The target is a subtilisin inhibitor domain-containing protein from Actinomycetes.

Target sequence: MSVRTTVVVATAAALTVLPMAPAGADEPGQGRLFLTVSGVQDTWIRGLQLACPGPGHHPHAGEACASLARAHGDPGALTGDRHLCTREYDPVTASADGTWHGRVVNWRKTFPNACALESATGRVFQF

Starting nanobody (VHH) binder, numbered sequentially along the chain: QVQLVESGGGVVQPGRSLRLSCAASGFTSSIRFVGWYRQAPGKQRELVASIFIITGRINYADSVKGRFTISRDNSKNTMYLQMNSLKPEDTAVYYCATLAGEPGVDLDLLHWGQGTQVTVSS

Modelled complex:
């Protein structure tokens, strides 16, 4: 007759100490990017500030912040939906300048048209 | 709103220098991009030089690289354009412009000064 010894498994709960962010202060996970879109030779330009997390007035802020998080704050690593575009040549230039989780972001790229920009970057520059 | 005042224009001979100034007042804390543009008679307005305020990134038009220098005095809300080796082709009205947000909407659009004339002729 085998005596079953009940082994009490003490689960060592790994206490993950999550930092509590102070109310109203910038969190370590804060992204703050000034986004621009401009036309040929910068004859026109518009921009806005995207805060991740908000608040802000980016018309697609939630989706834009999620896309940037997946890209680790690198606009060059963004992926859009890769939809088909016309081949109209009407270049637009996108830029992002600021910080993402304490790192400086300084990025600029020209696309053959606005559709190509959206296809490559999703909603981040759709404003 | 932001108000921009350009100064330092004039008539100079080819090869000479001018320094343009752009003084900003009003809601200057909303300024995130500053640029010098120019418009020659019968031509479209073109970017000459610009600064992105957050990162300090500077751009120049190819036609002015090595001759013009943009700079900023943060303590005075003033931007400068040093124009060396001036050519007749540099004759234009020069405008200071900023990206600054509109009240009630956080979309930044270009705001313009009144312009200052630069004339390069013998």
């Amino acid at each position: 007759m085998s005596v079953r010894t009940t082994v009490v498994v003490a689960t060592a709960a790994a206490l993950t100490v999550l930092p509590m962010a102070p109310a109203g202060a910038d969190e370590p996970g804060q992204g703050r990017l000034f986004l621009t879109v401009s036309g040929v030779q910068d004859t026109w330009i518009r921009g806005l500030q995207l805060a991740c997390p908000g608040p802000g007035h980016h018309p697609h802020a939630g989706e834009a912040c999620a896309s940037l998080a997946r890209a680790h704050g690198d606009p060059g690593a963004l992926t859009g939906d890769r939809h088909l575009c016309t081949r109209e040549y009407d270049p637009v230039t996108a830029s992002a300048d600021g910080t993402w989780h304490g790192r400086v972001v300084n990025w600029r790229k020209t696309f053959p048209n606005a559709c190509a920009l959206e296809s490559a970057t999703g909603r981040v520059f759709q404003f | 709103q932001v108000q921009l005042v350009e100064s330092g224009g004039g008539v100079v001979q080819p090869g000479r220098s001018l320094r343009l100034s752009c003084a900003a007042s009003g809601f200057t804390s909303s300024i995130r991009f500053v640029g010098w543009y120019r418009q020659a008679p019968g031509k479209q307005r073109e970017l000459v030089a610009s600064i992105f305020i957050i990162t300090g990134r500077i751009n120049y038009a190819d036609s002015v690289k090595g001759r013009f220098t943009i700079s900023r005095d943060n303590s005075k809300n003033t931007m400068y354009l040093q124009m060396n080796s001036l050519k007749p082709e540099d004759t234009a009205v020069y405008y200071c412009a900023t990206l600054a947000g509109e009240p009630g909407v956080d979309l930044d659009l270009l705001h313009w000064g009144q312009g200052t004339q630069v004339t390069v002729s013998s």

Every structure and outcome here reflects a computational prediction of the interface, not a laboratory measurement.

The first candidate carries the binder mutations R32→F in CDR1 and D106→T in CDR3. R32 rests against target F34 and hydrogen-bonds to target Q49, while D106 contacts target H57. With these mutations, the binder is expected to bind far less tightly. No reliable pose emerges, so the loss of polar groups is only a possible cause. The starting design remains the incumbent, the best so far.

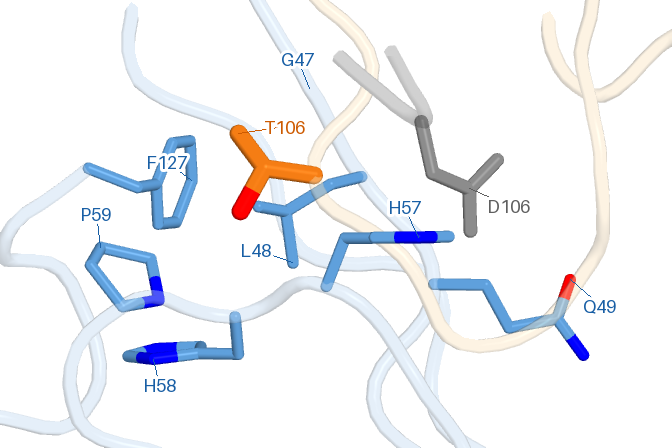
D106→T overlaid on the earlier pose near target L48, Q49 and H57, with the old side chain gray, the new one orange and target residues blue. Dashes in these pictures mark polar contacts in a single prediction; the text follows the consensus of the predictions, so the two can differ.

The next candidate combines F33→Y in CDR1 with L109→I in CDR3. F33 only grazes target I45, and L109 target R46. When these mutations are introduced, the predicted complex is much tighter. Y33 packs against target I45, which I109 brushes. In the binder framework, Y37 gains contact with target T43, and L47 a backbone hydrogen bond to target Q41. The binder may sit better against this target loop, though neither mutation can be credited alone. This candidate becomes the incumbent.

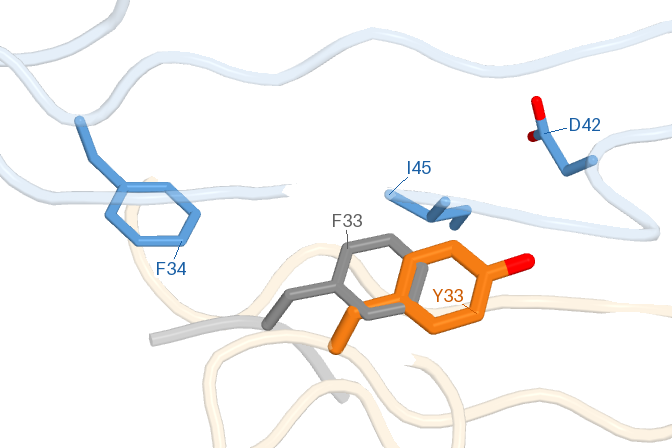
F33→Y beside target F34, D42 and I45.

F52→W in CDR2 is paired with D108→F in CDR3. F52 touches target F34 and D97; D108 lies against target F34 and G47, sharing a backbone hydrogen bond with the latter. For this pair, predicted binding gets better. W52 contacts target T36, I45 and R108, and F108 keeps its predecessor's contacts. Binder D106 adds packing on target L48 and a hydrogen bond to the backbone of target H57. The larger indole and the removal of a charge beside target F34 plausibly suit this largely nonpolar surface. Both mutations join the incumbent.

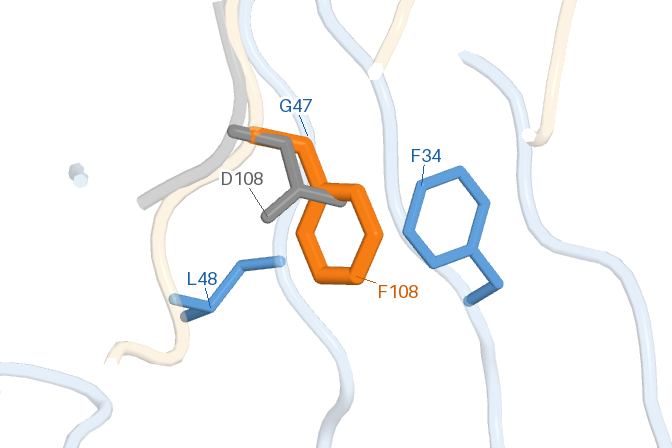
D108→F beside target F34, G47 and L48.

L99→W and I109→L both alter CDR3, where L99 packs against target F34 and I45, and I109 brushes target I45. For this variant, predicted binding deteriorates sharply, and the incumbent stands. The binder cannot be placed with confidence; one possibility is that tryptophan is too bulky for the space leucine fills.

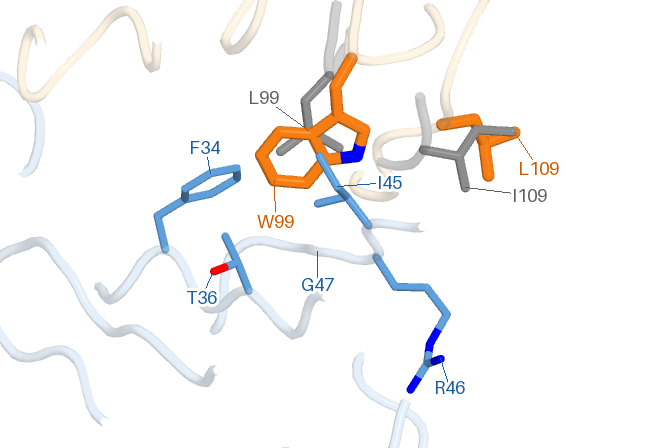
L99→W and I109→L beside target F34, I45 and R46.

Y33→F and F108→L change residues that contact target I45 and target F34 and G47, respectively. If they are introduced, the predicted verdict for binding is essentially no change, and the incumbent is kept. Both positions hold their contacts, including the backbone bond to target G47, although binder D106 leaves target L48. Neither the hydroxyl at 33 nor the ring at 108 appears essential here.

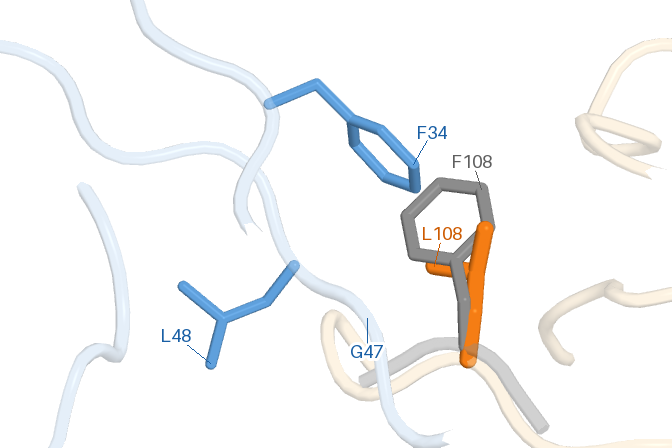
F108→L beside target F34, G47 and L48.

R57→Q in CDR2 comes with I109→V. R57 sits near the like charge of target R108, and I109 lightly touches target I45. With these mutations, the binder is expected to bind about as tightly, so neither is retained. Q57 and V109 skim the same partners, and binder D106 loses its packing on target L48. Any repulsion between the arginines may be small, perhaps screened by solvent.

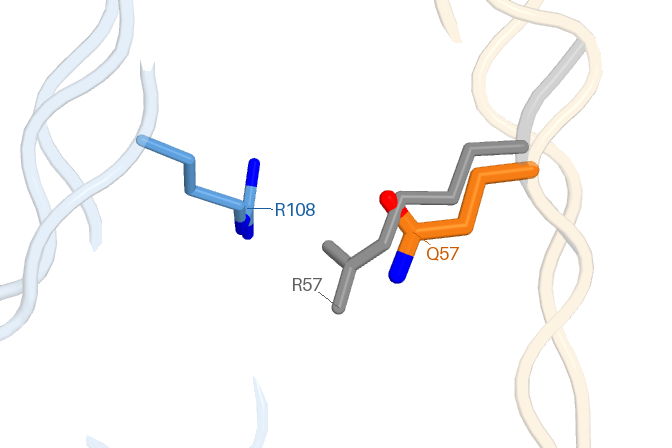
R57→Q beside target R108.

Another candidate carries D106→Y and F108→Y. D106 contacts target L48 and H57, hydrogen-bonding to the histidine's backbone and side chain; F108 lies on target F34 and G47. When both tyrosines are introduced, the modelled complex is about as tight, and the incumbent stays. Y106 keeps only the packing on target H57, while Y108 retains the old contacts and adds target L48. The lost hydrogen bonds may be worth little, or be offset by the new packing.

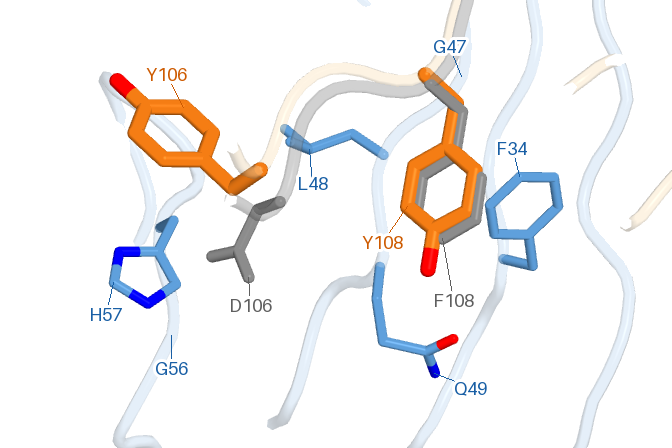
F108→Y and D106→Y beside target F34, G47, L48 and H57.

Y33→W is combined with T55→I in CDR2. Y33 rests on target I45, and T55 on target D97. Here, predicted binding gets much worse, and both are dropped. The new residues keep those partners, and binder D106 gains contacts with target Q49 and G56. However, binder Y37 loses target T43, and binder L47 trades its packing and hydrogen bond at target Q41 for contact with target D42. A bulky W33 may shift the framework, or nonpolar I55 may suit the target's aspartate poorly.

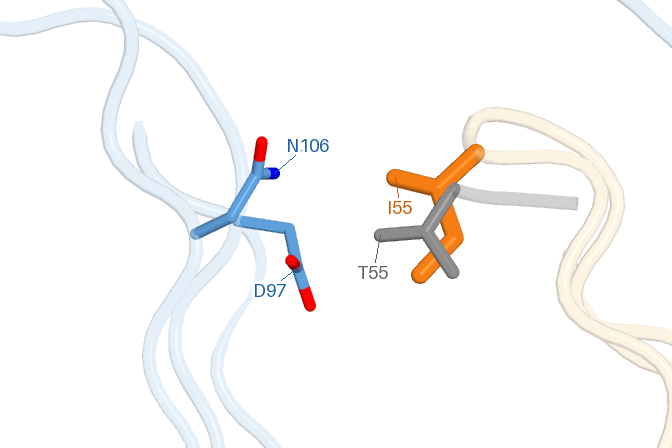
T55→I beside target D97 and N106.

I53→T and T55→P both fall in CDR2. I53 has no consistent target contact, whereas T55 touches target D97. For this variant, computed binding deteriorates, leaving the incumbent in place. T53 still lacks a steady partner, and P55 meets target N106 instead. Binder R32 gains a hydrogen bond to target Q49, but binder W52, I54 and D106 lose their packing on target R108, F34 and L48, respectively. Proline's constrained backbone may reshape the loop, though T53 could contribute.

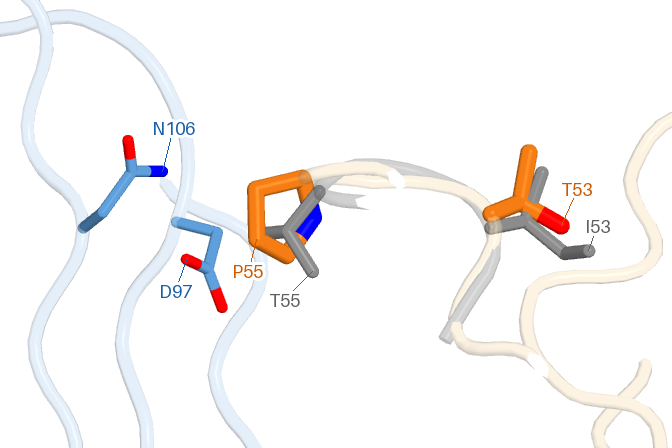
T55→P and I53→T with target D97 and N106.

L99→F and L107→D replace two CDR3 leucines, the first against target F34 and I45, the second against target R46. If they are introduced, the predicted verdict is severe impairment, and neither is kept. F99 additionally reaches target R46 and G47, while D107 only grazes target G47 and L48, forming no salt bridge with the arginine. Binder Y33 gains target D42, but binder Y37, D106 and L110 lose packing on target T43, L48 and W44. Crowding at 99 or lost nonpolar contact at 107 could be responsible.

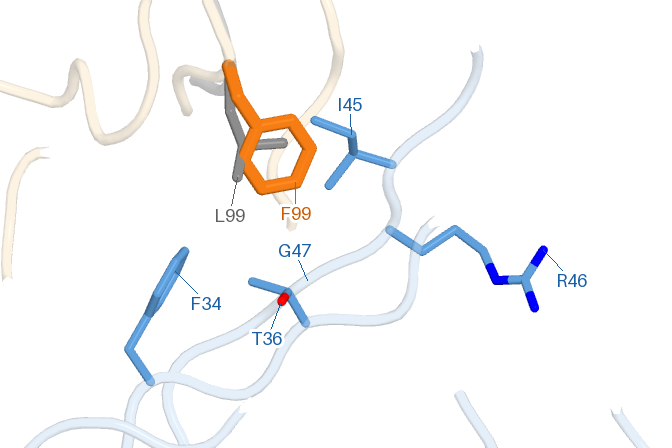
L99→F beside target F34, I45, R46 and G47.

L99→D and I109→T make two nonpolar positions polar. L99 sits on target F34 and I45, and I109 just reaches the latter. With this pair, the binder is expected to bind far less tightly, and the incumbent holds. There is no dependable pose, but burying a carboxylate against hydrophobic side chains would probably be costly.

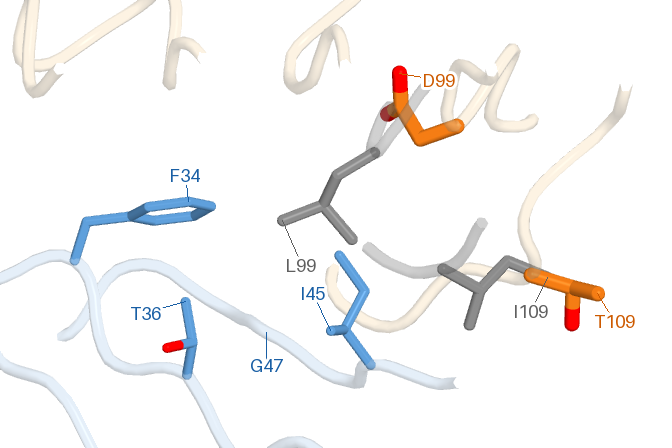
L99→D and I109→T beside target F34, T36 and I45.

Y33→F is next paired with D106→S. Y33 contacts target I45, while D106 touches target L48 and hydrogen-bonds to target H57. When these mutations are introduced, the predicted complex is scarcely different in strength, and the incumbent is unchanged. F33 still meets target I45, and S106 only packs against target H57. This suggests that the aspartate's hydrogen bonds add little.

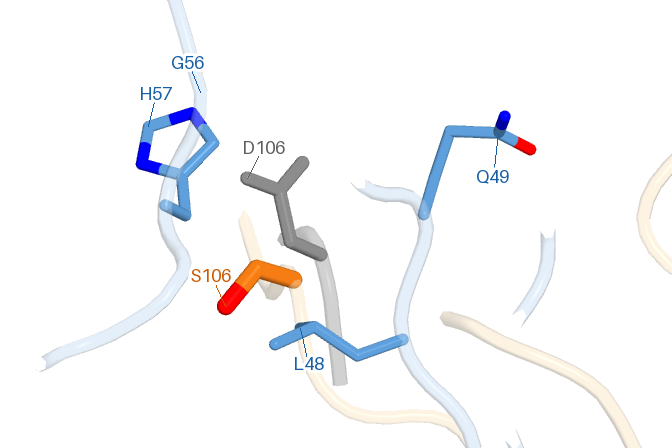
D106→S beside target L48, Q49, G56 and H57.

Y33→V and I109→L alter one firm and one marginal contact with target I45. In this case, predicted binding stays about where it was, as does the incumbent. V33 has no steady partner, L109 leans on target R46, and binder W52 and D106 lose packing on target I45 and L48, respectively. Neither Y33 nor I109 seems required in this background, so their direct contacts do not explain the large predicted gain when they entered.

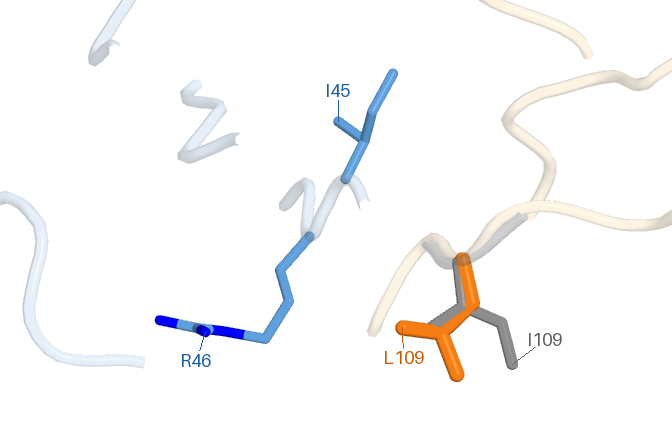
I109→L beside target I45 and R46.

L99→V accompanies L110→D in CDR3. L99 contacts target F34 and I45, and L110 covers target W44 and I45. For this variant, modelled binding deteriorates greatly, and the mutations are discarded. No trustworthy arrangement is obtained. Valine may be too short to fill the site, and aspartate may be poorly tolerated on the nonpolar patch.

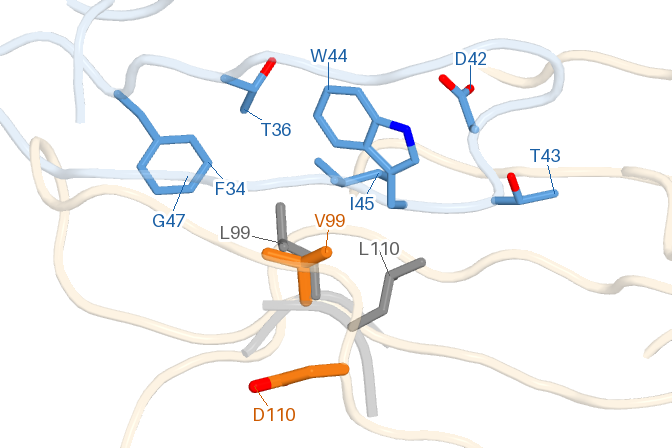
L99→V and L110→D overlaid on the earlier pose near target F34, W44 and I45.

L99→K and F108→Y change two neighbours of target F34, which also touch target I45 and G47, respectively. If both are introduced, the computed verdict for binding is major impairment, and the incumbent remains. The pose is uncertain. Because Y108 is tolerated in an earlier pairing, the lysine's charge on a hydrophobic surface is the likelier cause.

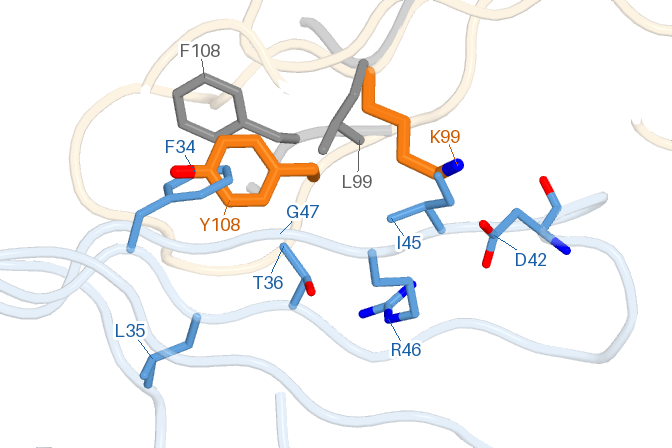
F108→Y and L99→K overlaid on the earlier pose near target F34, I45 and G47.

L99→G and F108→L shrink the same two residues, which together cover target F34, I45 and G47. With these mutations, the binder is expected to bind much less tightly, and neither carries forward. Its placement is again unresolved. L108 is tolerated in another candidate, which points to glycine removing the packing at 99 or loosening the loop.

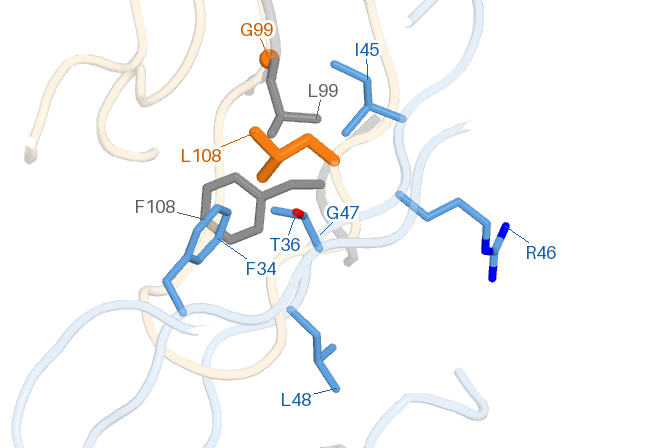
F108→L and L99→G overlaid on the earlier pose near target F34, I45 and G47.

G104→S and L107→F lie in CDR3, where G104 skims target H57 and L107 rests on target R46. When they are introduced, the predicted complex is about as tight, and the incumbent is retained. S104 remains a marginal contact, while F107 touches target R46 and F127. Binder D106 gains a backbone hydrogen bond with target Q49 but loses target L48. There appears to be room for a ring at 107, without clear benefit.

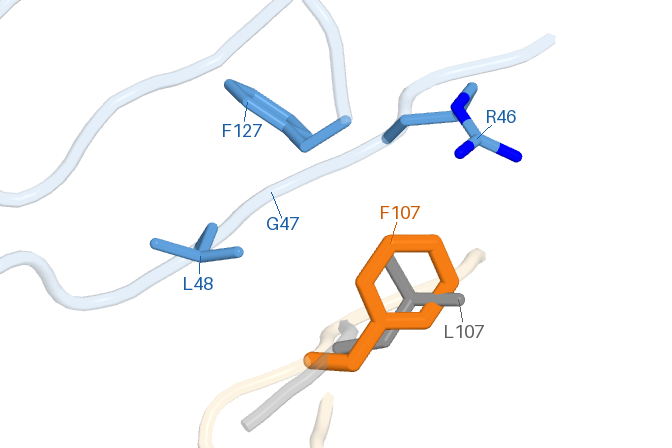
L107→F beside target R46, G47, L48 and F127.

The best design overall is the third candidate, which carries F33→Y, F52→W, D108→F and L109→I and is predicted to bind far more tightly than the start.

Its sequence is: QVQLVESGGGVVQPGRSLRLSCAASGFTSSIRYVGWYRQAPGKQRELVASIWIITGRINYADSVKGRFTISRDNSKNTMYLQMNSLKPEDTAVYYCATLAGEPGVDLFILHWGQGTQVTVSS

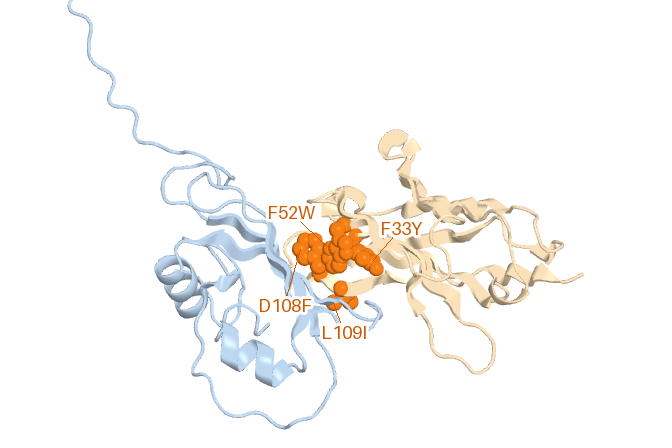
The whole final complex, with the target pale blue, the binder pale orange and side chains that differ from the start as orange spheres.

The predictions favor a binder that covers target F34, W44 and I45 with well-fitted nonpolar side chains. Binder position 99 appears the most demanding: every candidate that replaces its leucine, whether with a larger, smaller or charged residue, fares far worse, although each carries a second mutation. Around it, the favored binder residues are leucine at 110, tryptophan at 52, and phenylalanine, leucine or tyrosine at 108, whose backbone pairs with target G47. The contributions of 52 and 108 are not separated. Leucine or phenylalanine at 107 suits target R46, and the binder's framework residues Y37 and L47 hold the target loop from Q41 to T43.

Binder positions 57, 104, 106 and 109 accept some variation, and 33 takes tyrosine, phenylalanine or valine. The predictions argue against charge at 99 and aspartate at 107 or 110. They also disfavor the pairs R32→F with D106→T, Y33→W with T55→I, and I53→T with T55→P, which makes R32 and T55 the safer residues to keep in the binder.